The target is a DUF2750 domain-containing protein from Alteromonadales.

Target sequence: MSELTEKQIAAIDSMSDQVRFDHLLKNIKQQQSVWTLANDSGCLLIDTGEEQCLLLFSHEQLAAYWGAQEHQEFQPLEIQLSVFTEKWLPGMANDGFYLACQPNLQGEAFVESPTEFAASFI

Starting nanobody, numbered sequentially along the chain: EVQLVESGGGLVQPGGSLTLSCAASGFTISTDEMAWYRQAPGKKRELVAFITYNGSTLYMDSVKGRFTISRDNAKNSVYLQMNSLRAEDTAVYYCAAWSGPGGASSWGQGTLVTVSS

In silico complex, binder last:
Amino acid sequence: MSELTEKQIAAIDSMSDQVRFDHLLKNIKQQQSVWTLANDSGCLLIDTGEEQCLLLFSHEQLAAYWGAQEHQEFQPLEIQLSVFTEKWLPGMANDGFYLACQPNLQGEAFVESPTEFAASFI
Amino acid sequence: EVQLVESGGGLVQPGGSLTLSCAASGFTISTDEMAWYRQAPGKKRELVAFITYNGSTLYMDSVKGRFTISRDNAKNSVYLQMNSLRAEDTAVYYCAAWSGPGGASSWGQGTLVTVSS
């Protein structure tokens, strides 16, 4: 995995929700891990009105940059992909949590259920 | 079937050291985020130290420089080295694995650490 430049971060931020989702999937499959935001109590969950979403990022720098906007008490957390798909996603499905995939700085993201997200790795 | 068993607690004088161990069975910790928590009487359980599957660590401020979390994936175990112990470190210490956005979901029975003269 390589660090992202500021130019690369801006380019990803400017992509559509679907393109950022595809970018997320490609990178996490290659690196076998995914990033989210967490603190000493658990992970940041964003309420979209109907569901609570866990934020997913392909890179530490994207998570850090996003969190620095309004969630400074959270920091990037890397989760191994097999643990995420085998342990986290089933529990999230049972609890009614959703995923906000590679959000831009305006908070827009492709939102997907844990079951649908897990299907991408079969 | 999944079990976390803490050990190594005991009575120690201020300034002393202890090593806590956490042995996991029923799952392999090598891919998991692992943590130590503690709970003093009448207080909320609080995170003490956290280690990611690839070895990155986080500590609560009051234990930084005194406590070290480590993992030994070959022994399926996590450790907490506690140095320069203080009376305020007296608590039951729990090992846990994170399995979702809410953090730790299963716990052992804990191991009591008492720091007292």

Every structure and binding outcome described here is a computational prediction, not a measurement.

Round 1 tests G100D in the binder's CDR3, where the glycine only grazes target W88. The modeled complex suggests that this mutation greatly loosens binding compared with the starting design, which serves as the reference until a variant outranks it. The variant has no reliable placement on the target. A likely reason is that the loop passes too close to the helix bearing W88 to accommodate a side chain. G100 stays.

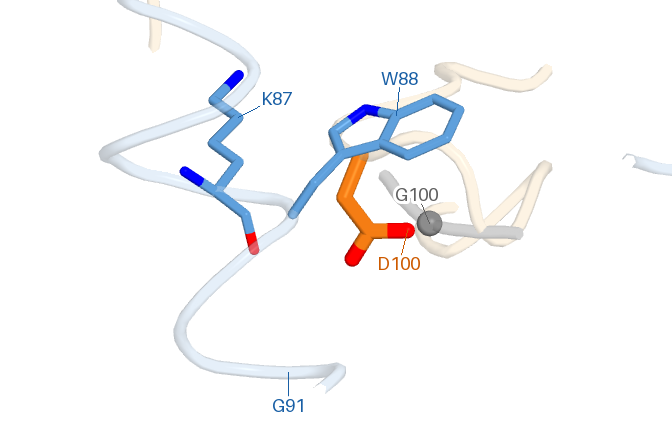
G100D laid onto the reference pose near target K87, W88 and G91, with the old residue in gray, the new one in orange and target residues in blue. Here and below, any dashes link polar atoms that lie close in one sampled model; the text goes by what most predictions agree on, which may be fewer bonds.

Round 2 makes F27D in CDR1, replacing a phenylalanine that has only marginal contact with target K87. The F27D variant is predicted to bind the target better. D27 forms a salt bridge with K87, although binder P101 loses its packing against target L54. A carboxylate probably suits the neighborhood of this lysine better than a poorly engaged aromatic ring does. F27D is carried forward.

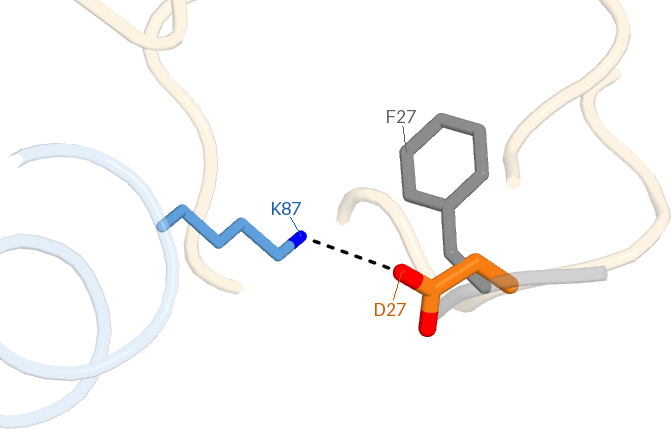
F27D beside target K87.

Round 3 introduces G102P in CDR3, at a glycine that brushes the target loop residues S41 and G42. Predicted binding after this mutation is sharply reduced, and no dependable binding geometry emerges. Glycine allows backbone angles that the proline ring forbids, so the mutation may distort the loop right beside binder P101, whose backbone hydrogen-bonds to that of target C43. The reference keeps G102.

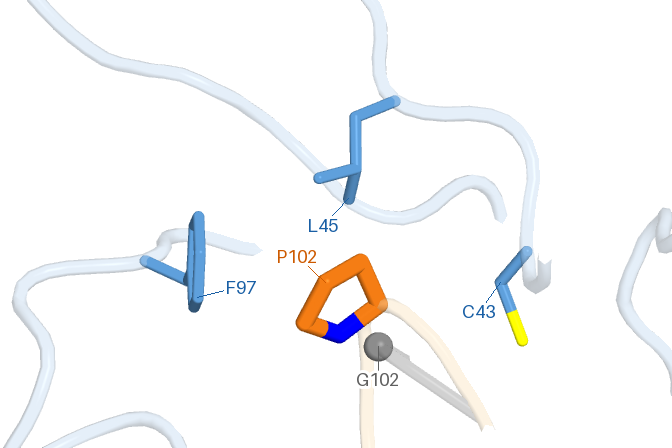
G102P with target C43, L45 and F97.

Round 4 tests S99D, at a CDR3 serine in light contact with target K87 and W88. Computed affinity for the target improves. D99 touches the same residues just as lightly, so the contacts do not explain the gain, though longer-range attraction to the positive charge of K87 is plausible. S99D joins F27D in the reference.

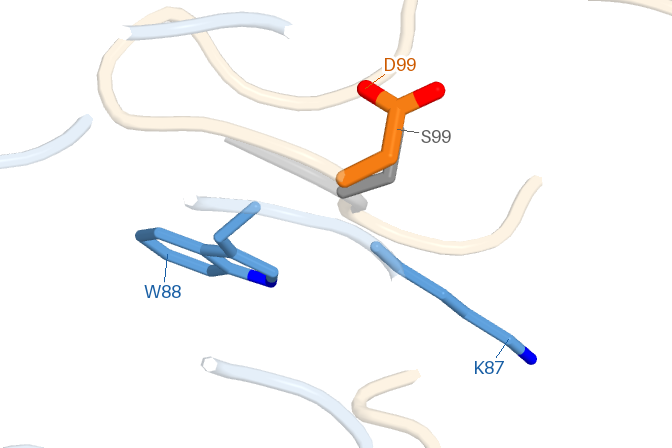
S99D with target K87 and W88.

Round 5 makes W98Y in CDR3. The tryptophan rests against target G42, L77 and W88, and its backbone forms a hydrogen bond to W88. With tyrosine in its place, binding is expected to fall far below that of the reference. The variant cannot be docked with confidence. Tyrosine is still aromatic, which suggests that the site depends on the size and shape of the indole and not simply on having a ring. W98 is retained.

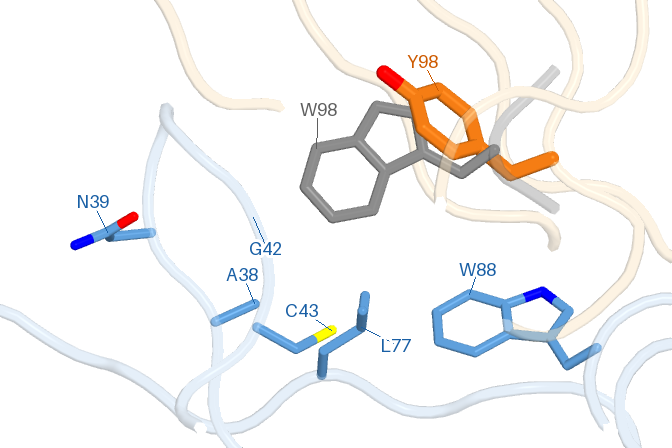
W98Y laid onto the reference pose among target A38, N39, G42, C43, L77 and W88.

Round 6 returns to the CDR3 glycine that skims target W88, this time with G100M. The modeling suggests that methionine loosens binding severely, and it yields no trustworthy complex. Since a charged side chain and a flexible hydrophobic one fare alike, charge alone is an unlikely cause. Lack of room, or a backbone conformation that favors glycine, would account for both. The reference is unchanged.

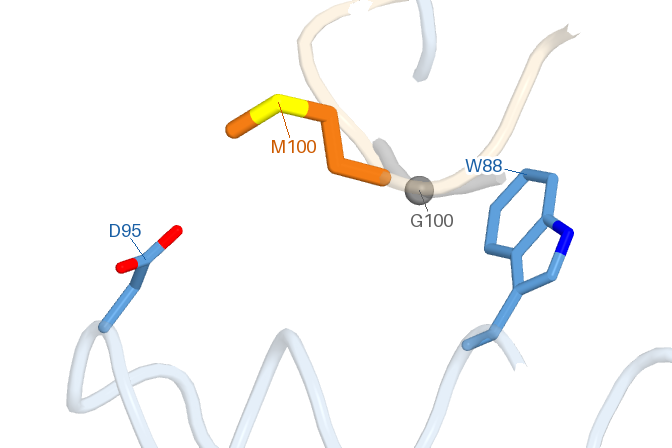
G100M near target W88 and D95.

Round 7 tests P101F in CDR3. Besides its backbone hydrogen bond with target C43, the proline nestles among the target's hydrophobic L45, W88, M92 and F97. The P101F variant is predicted to bind far worse, and its position on the target is uncertain. Phenylalanine matches the nonpolar character of this pocket, but it is probably too bulky, and it also gives up proline's restraint on the backbone. P101 stays.

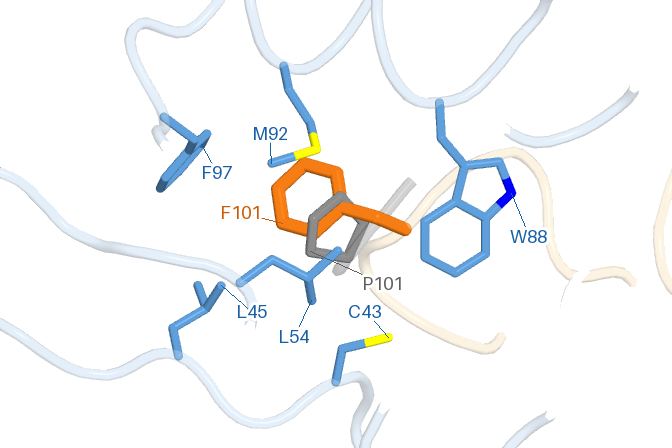
P101F among target C43, L45, L54, W88, M92 and F97.

Round 8 moves to CDR2 with L58R, where the leucine lies against D40 in a target loop. Modeled binding after this mutation is improved. R58 forms a salt bridge with D40 and a hydrogen bond to the backbone of target N39. Elsewhere, target K87 gains a hydrogen bond from the backbone of binder T28 and packing from binder D32. The likely benefit is that an acidic, polar loop now meets a positively charged hydrogen-bond donor in place of a hydrocarbon. L58R enters the reference.

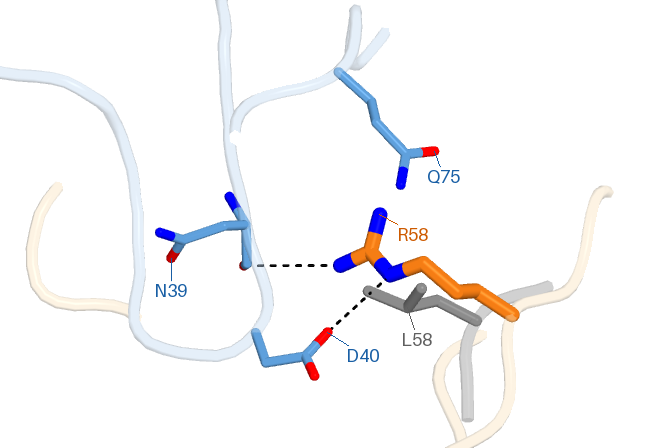
L58R with target N39, D40 and Q75.

Round 9 makes W98D. In the current reference, this CDR3 tryptophan contacts target A38, G42, L77 and W88 and keeps its backbone hydrogen bond to W88. Predicted affinity drops steeply, and no convincing bound arrangement is found. Aspartate presumably leaves most of the indole's space empty while placing a charge against a largely nonpolar surface. The mutation is dropped.

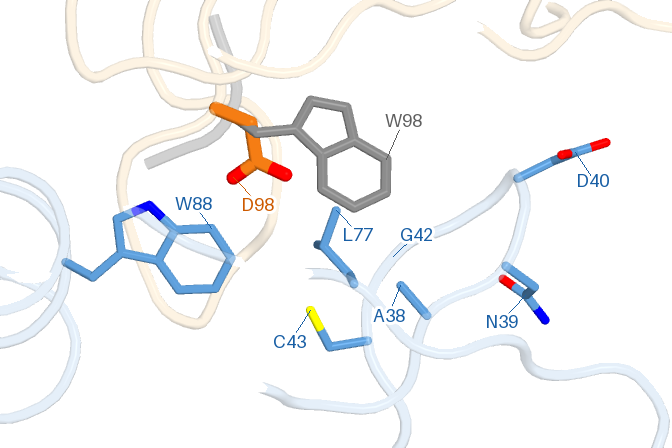
W98D laid onto the reference pose with target A38, N39, D40, G42, C43, L77 and W88.

Round 10 tests P101I. The CDR3 proline now touches target L45, L54, W88, M92 and F97 and pairs its backbone with that of C43. With isoleucine here, binding is expected to decrease greatly relative to the reference. Yet I101 preserves the hydrogen bond and all of that packing, and adds packing on C43.

The losses appear at a distance. Target K87 loses its salt bridge with binder D27, its hydrogen bond with T28 and its packing with D32, while binder T31 picks up contact with target V83. Taken with P101F, this suggests that the compact, rigid proline helps set how the whole binder sits, which hydrophobicity alone cannot do. The reference keeps P101.

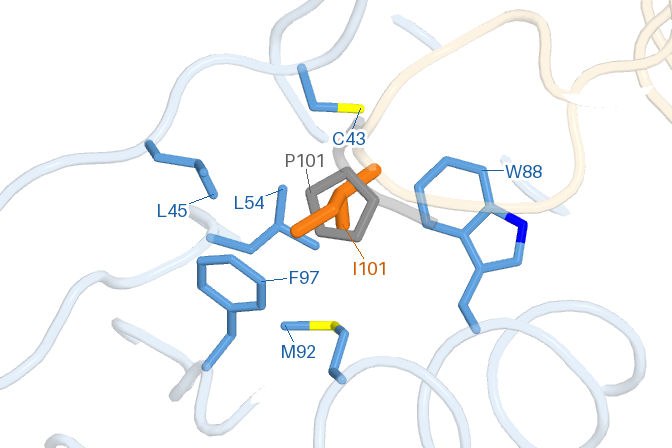
P101I among target C43, L45, L54, W88, M92 and F97.

Round 11 introduces Y53T in CDR2. The tyrosine lies along target strand residues E78, I79 and Q80 and hydrogen-bonds to E78. The modeled complex suggests that threonine tightens binding. T53 hydrogen-bonds to Q80 and packs against V83 in a target helix.

Other contacts shift too. Binder T31 gains a hydrogen bond to target K87, binder framework residue Y37 gains one to the backbone of target D40, and binder N54 settles against Q80. Meanwhile, K87 loses the D27 salt bridge, the T28 hydrogen bond and the D32 packing. The smaller side chain may let the binder seat itself more favorably. P101I loses those same K87 contacts, so their loss alone does not decide an outcome. Y53T is carried forward.

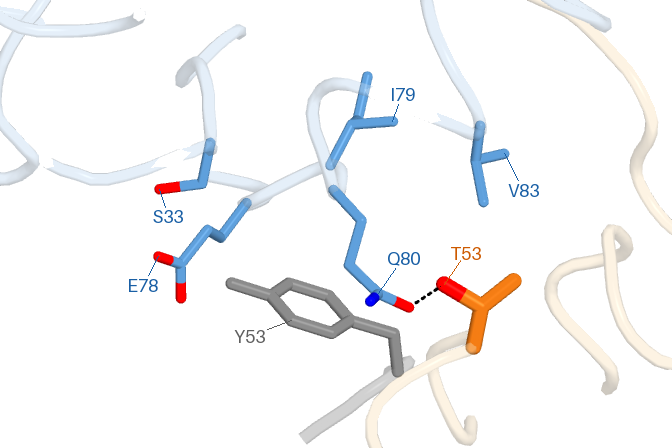
Y53T with target E78, I79, Q80 and V83.

Round 12 makes R58Y in CDR2. In the updated reference, the arginine leans on target Q75 and no longer bridges to D40. The R58Y variant is predicted to bind about equally well. Y58 makes no persistent contact with the target, which suggests that this position contributes little in the present arrangement, despite its earlier gain. R58 remains in the reference.

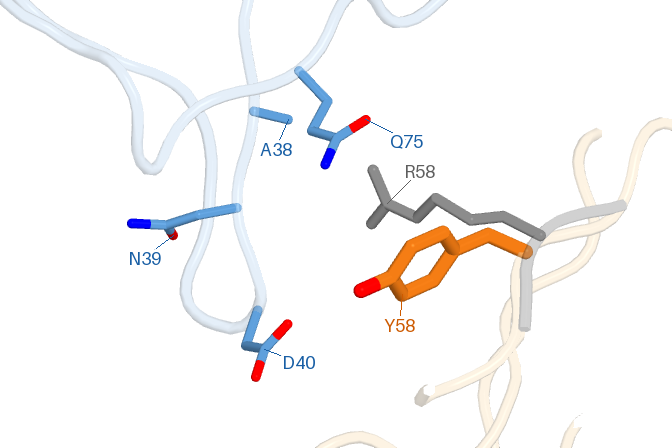
R58Y near target A38, N39, D40 and Q75.

Round 13 tests T31W in CDR1, replacing the threonine that hydrogen-bonds to target K87. Predicted binding after this mutation is essentially unchanged. W31 gives up the hydrogen bond and instead lies against target S82, V83 and E86. The added packing may roughly repay the lost polar interaction. The reference keeps T31.

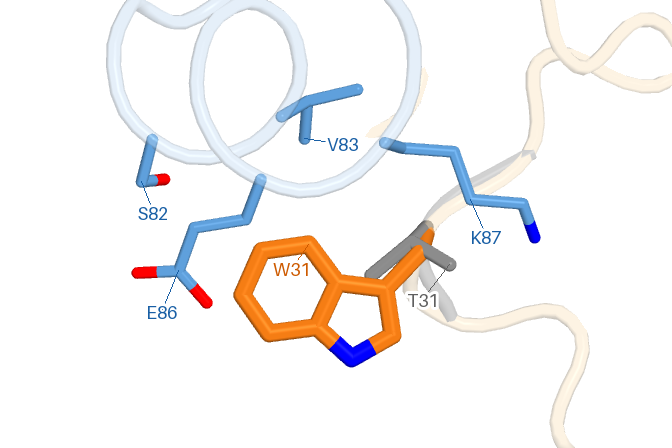
T31W with target S82, V83, E86 and K87.

Round 14 makes W98M in CDR3, where the tryptophan now sits against target A38, S41 and G42. Computed affinity is greatly reduced, and the variant finds no well-defined binding mode. Methionine is hydrophobic but lacks a broad, rigid face. Aromatic, acidic and flexible nonpolar replacements all rank far lower, so the large, flat indole itself appears to matter. W98 stays.

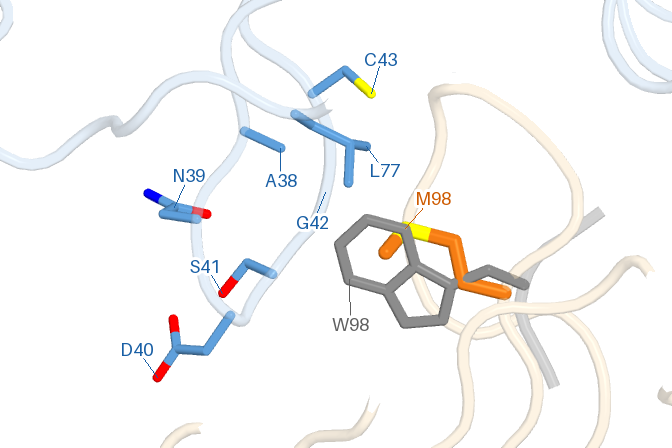
W98M with target A38, N39, D40, S41, G42, C43 and L77.

Round 15 introduces A104P, at a CDR3 alanine with no lasting target contact. Binding of this variant is expected to stay about level with the reference. P104 makes only glancing contact with target S41. This position probably lies far enough toward the edge of the interface to accept a constrained backbone without profiting from it. A104 is retained.

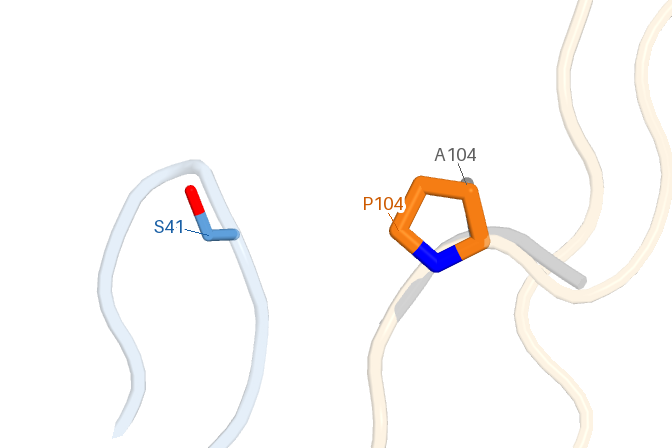
A104P beside target S41.

Round 16 tests G103R, at a CDR3 glycine that lightly touches target S41 and G42. The modeling suggests that arginine loosens binding drastically, leaving no reliable picture of the complex. A long, charged side chain may crowd the target loop, or the turn in CDR3 may need glycine's backbone freedom. The mutation is not kept.

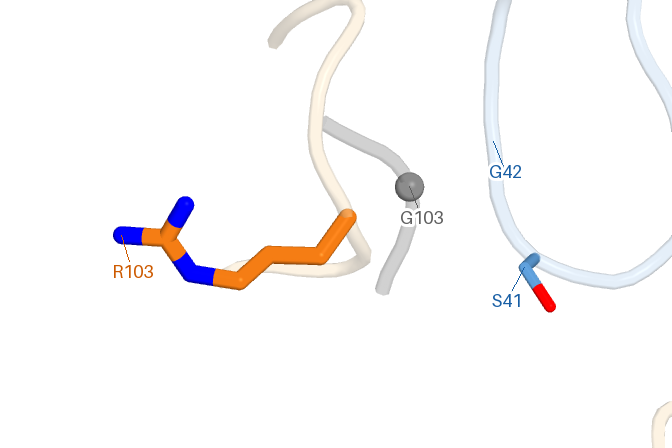
G103R near target S41 and G42.

The best design of the series carries F27D, Y53T, L58R and S99D. It is predicted to bind far better than the starting design, and its interface is modeled with confidence.

Final sequence: EVQLVESGGGLVQPGGSLTLSCAASGDTISTDEMAWYRQAPGKKRELVAFITTNGSTRYMDSVKGRFTISRDNAKNSVYLQMNSLRAEDTAVYYCAAWDGPGGASSWGQGTLVTVSS

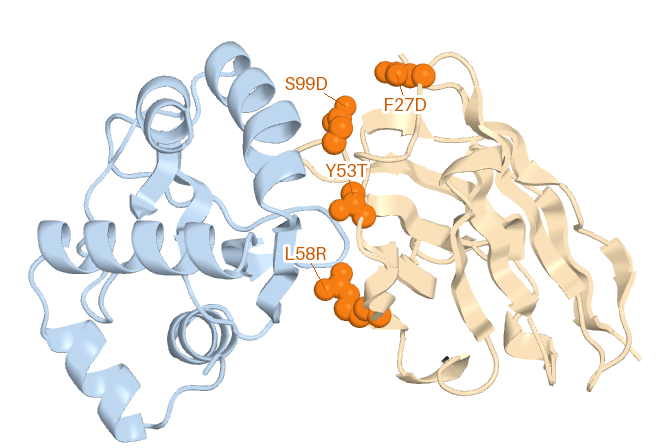
The whole final complex, with the target in pale blue, the binder in pale orange and the side chains that differ from the start as orange spheres.

Against this target, the predictions favor a binder anchored by CDR3. Position 98 calls for tryptophan, laid against target A38, S41 and G42. Position 101 calls for proline, which pairs its backbone with target C43 and fits among the hydrophobic L54, W88, M92 and F97. Glycine is favored at binder positions 100, 102 and 103, probably because it lets the loop turn close to the target surface.

Around this anchor, the predictions favor acidic and polar side chains near target K87. Binder D32 forms a salt bridge with it, T31 hydrogen-bonds to it and D99 packs against it. Aspartate is also preferred to phenylalanine at binder position 27, although its salt bridge is absent from the final model. In CDR2, a small polar threonine at 53 suits target Q80 and V83, with binder N54 also on Q80 and F50 on target L77. The framework residues Y37 and L47 meet target D40. Arginine outranks leucine at binder position 58, though tyrosine does about as well once T53 is present, and tryptophan at 31 and proline at 104 are likewise tolerated.

The changes to avoid, according to the predictions, are replacing W98, exchanging P101 for a larger hydrophobic residue, and substituting the glycines at 100, 102 and 103, however little they appear to touch the target.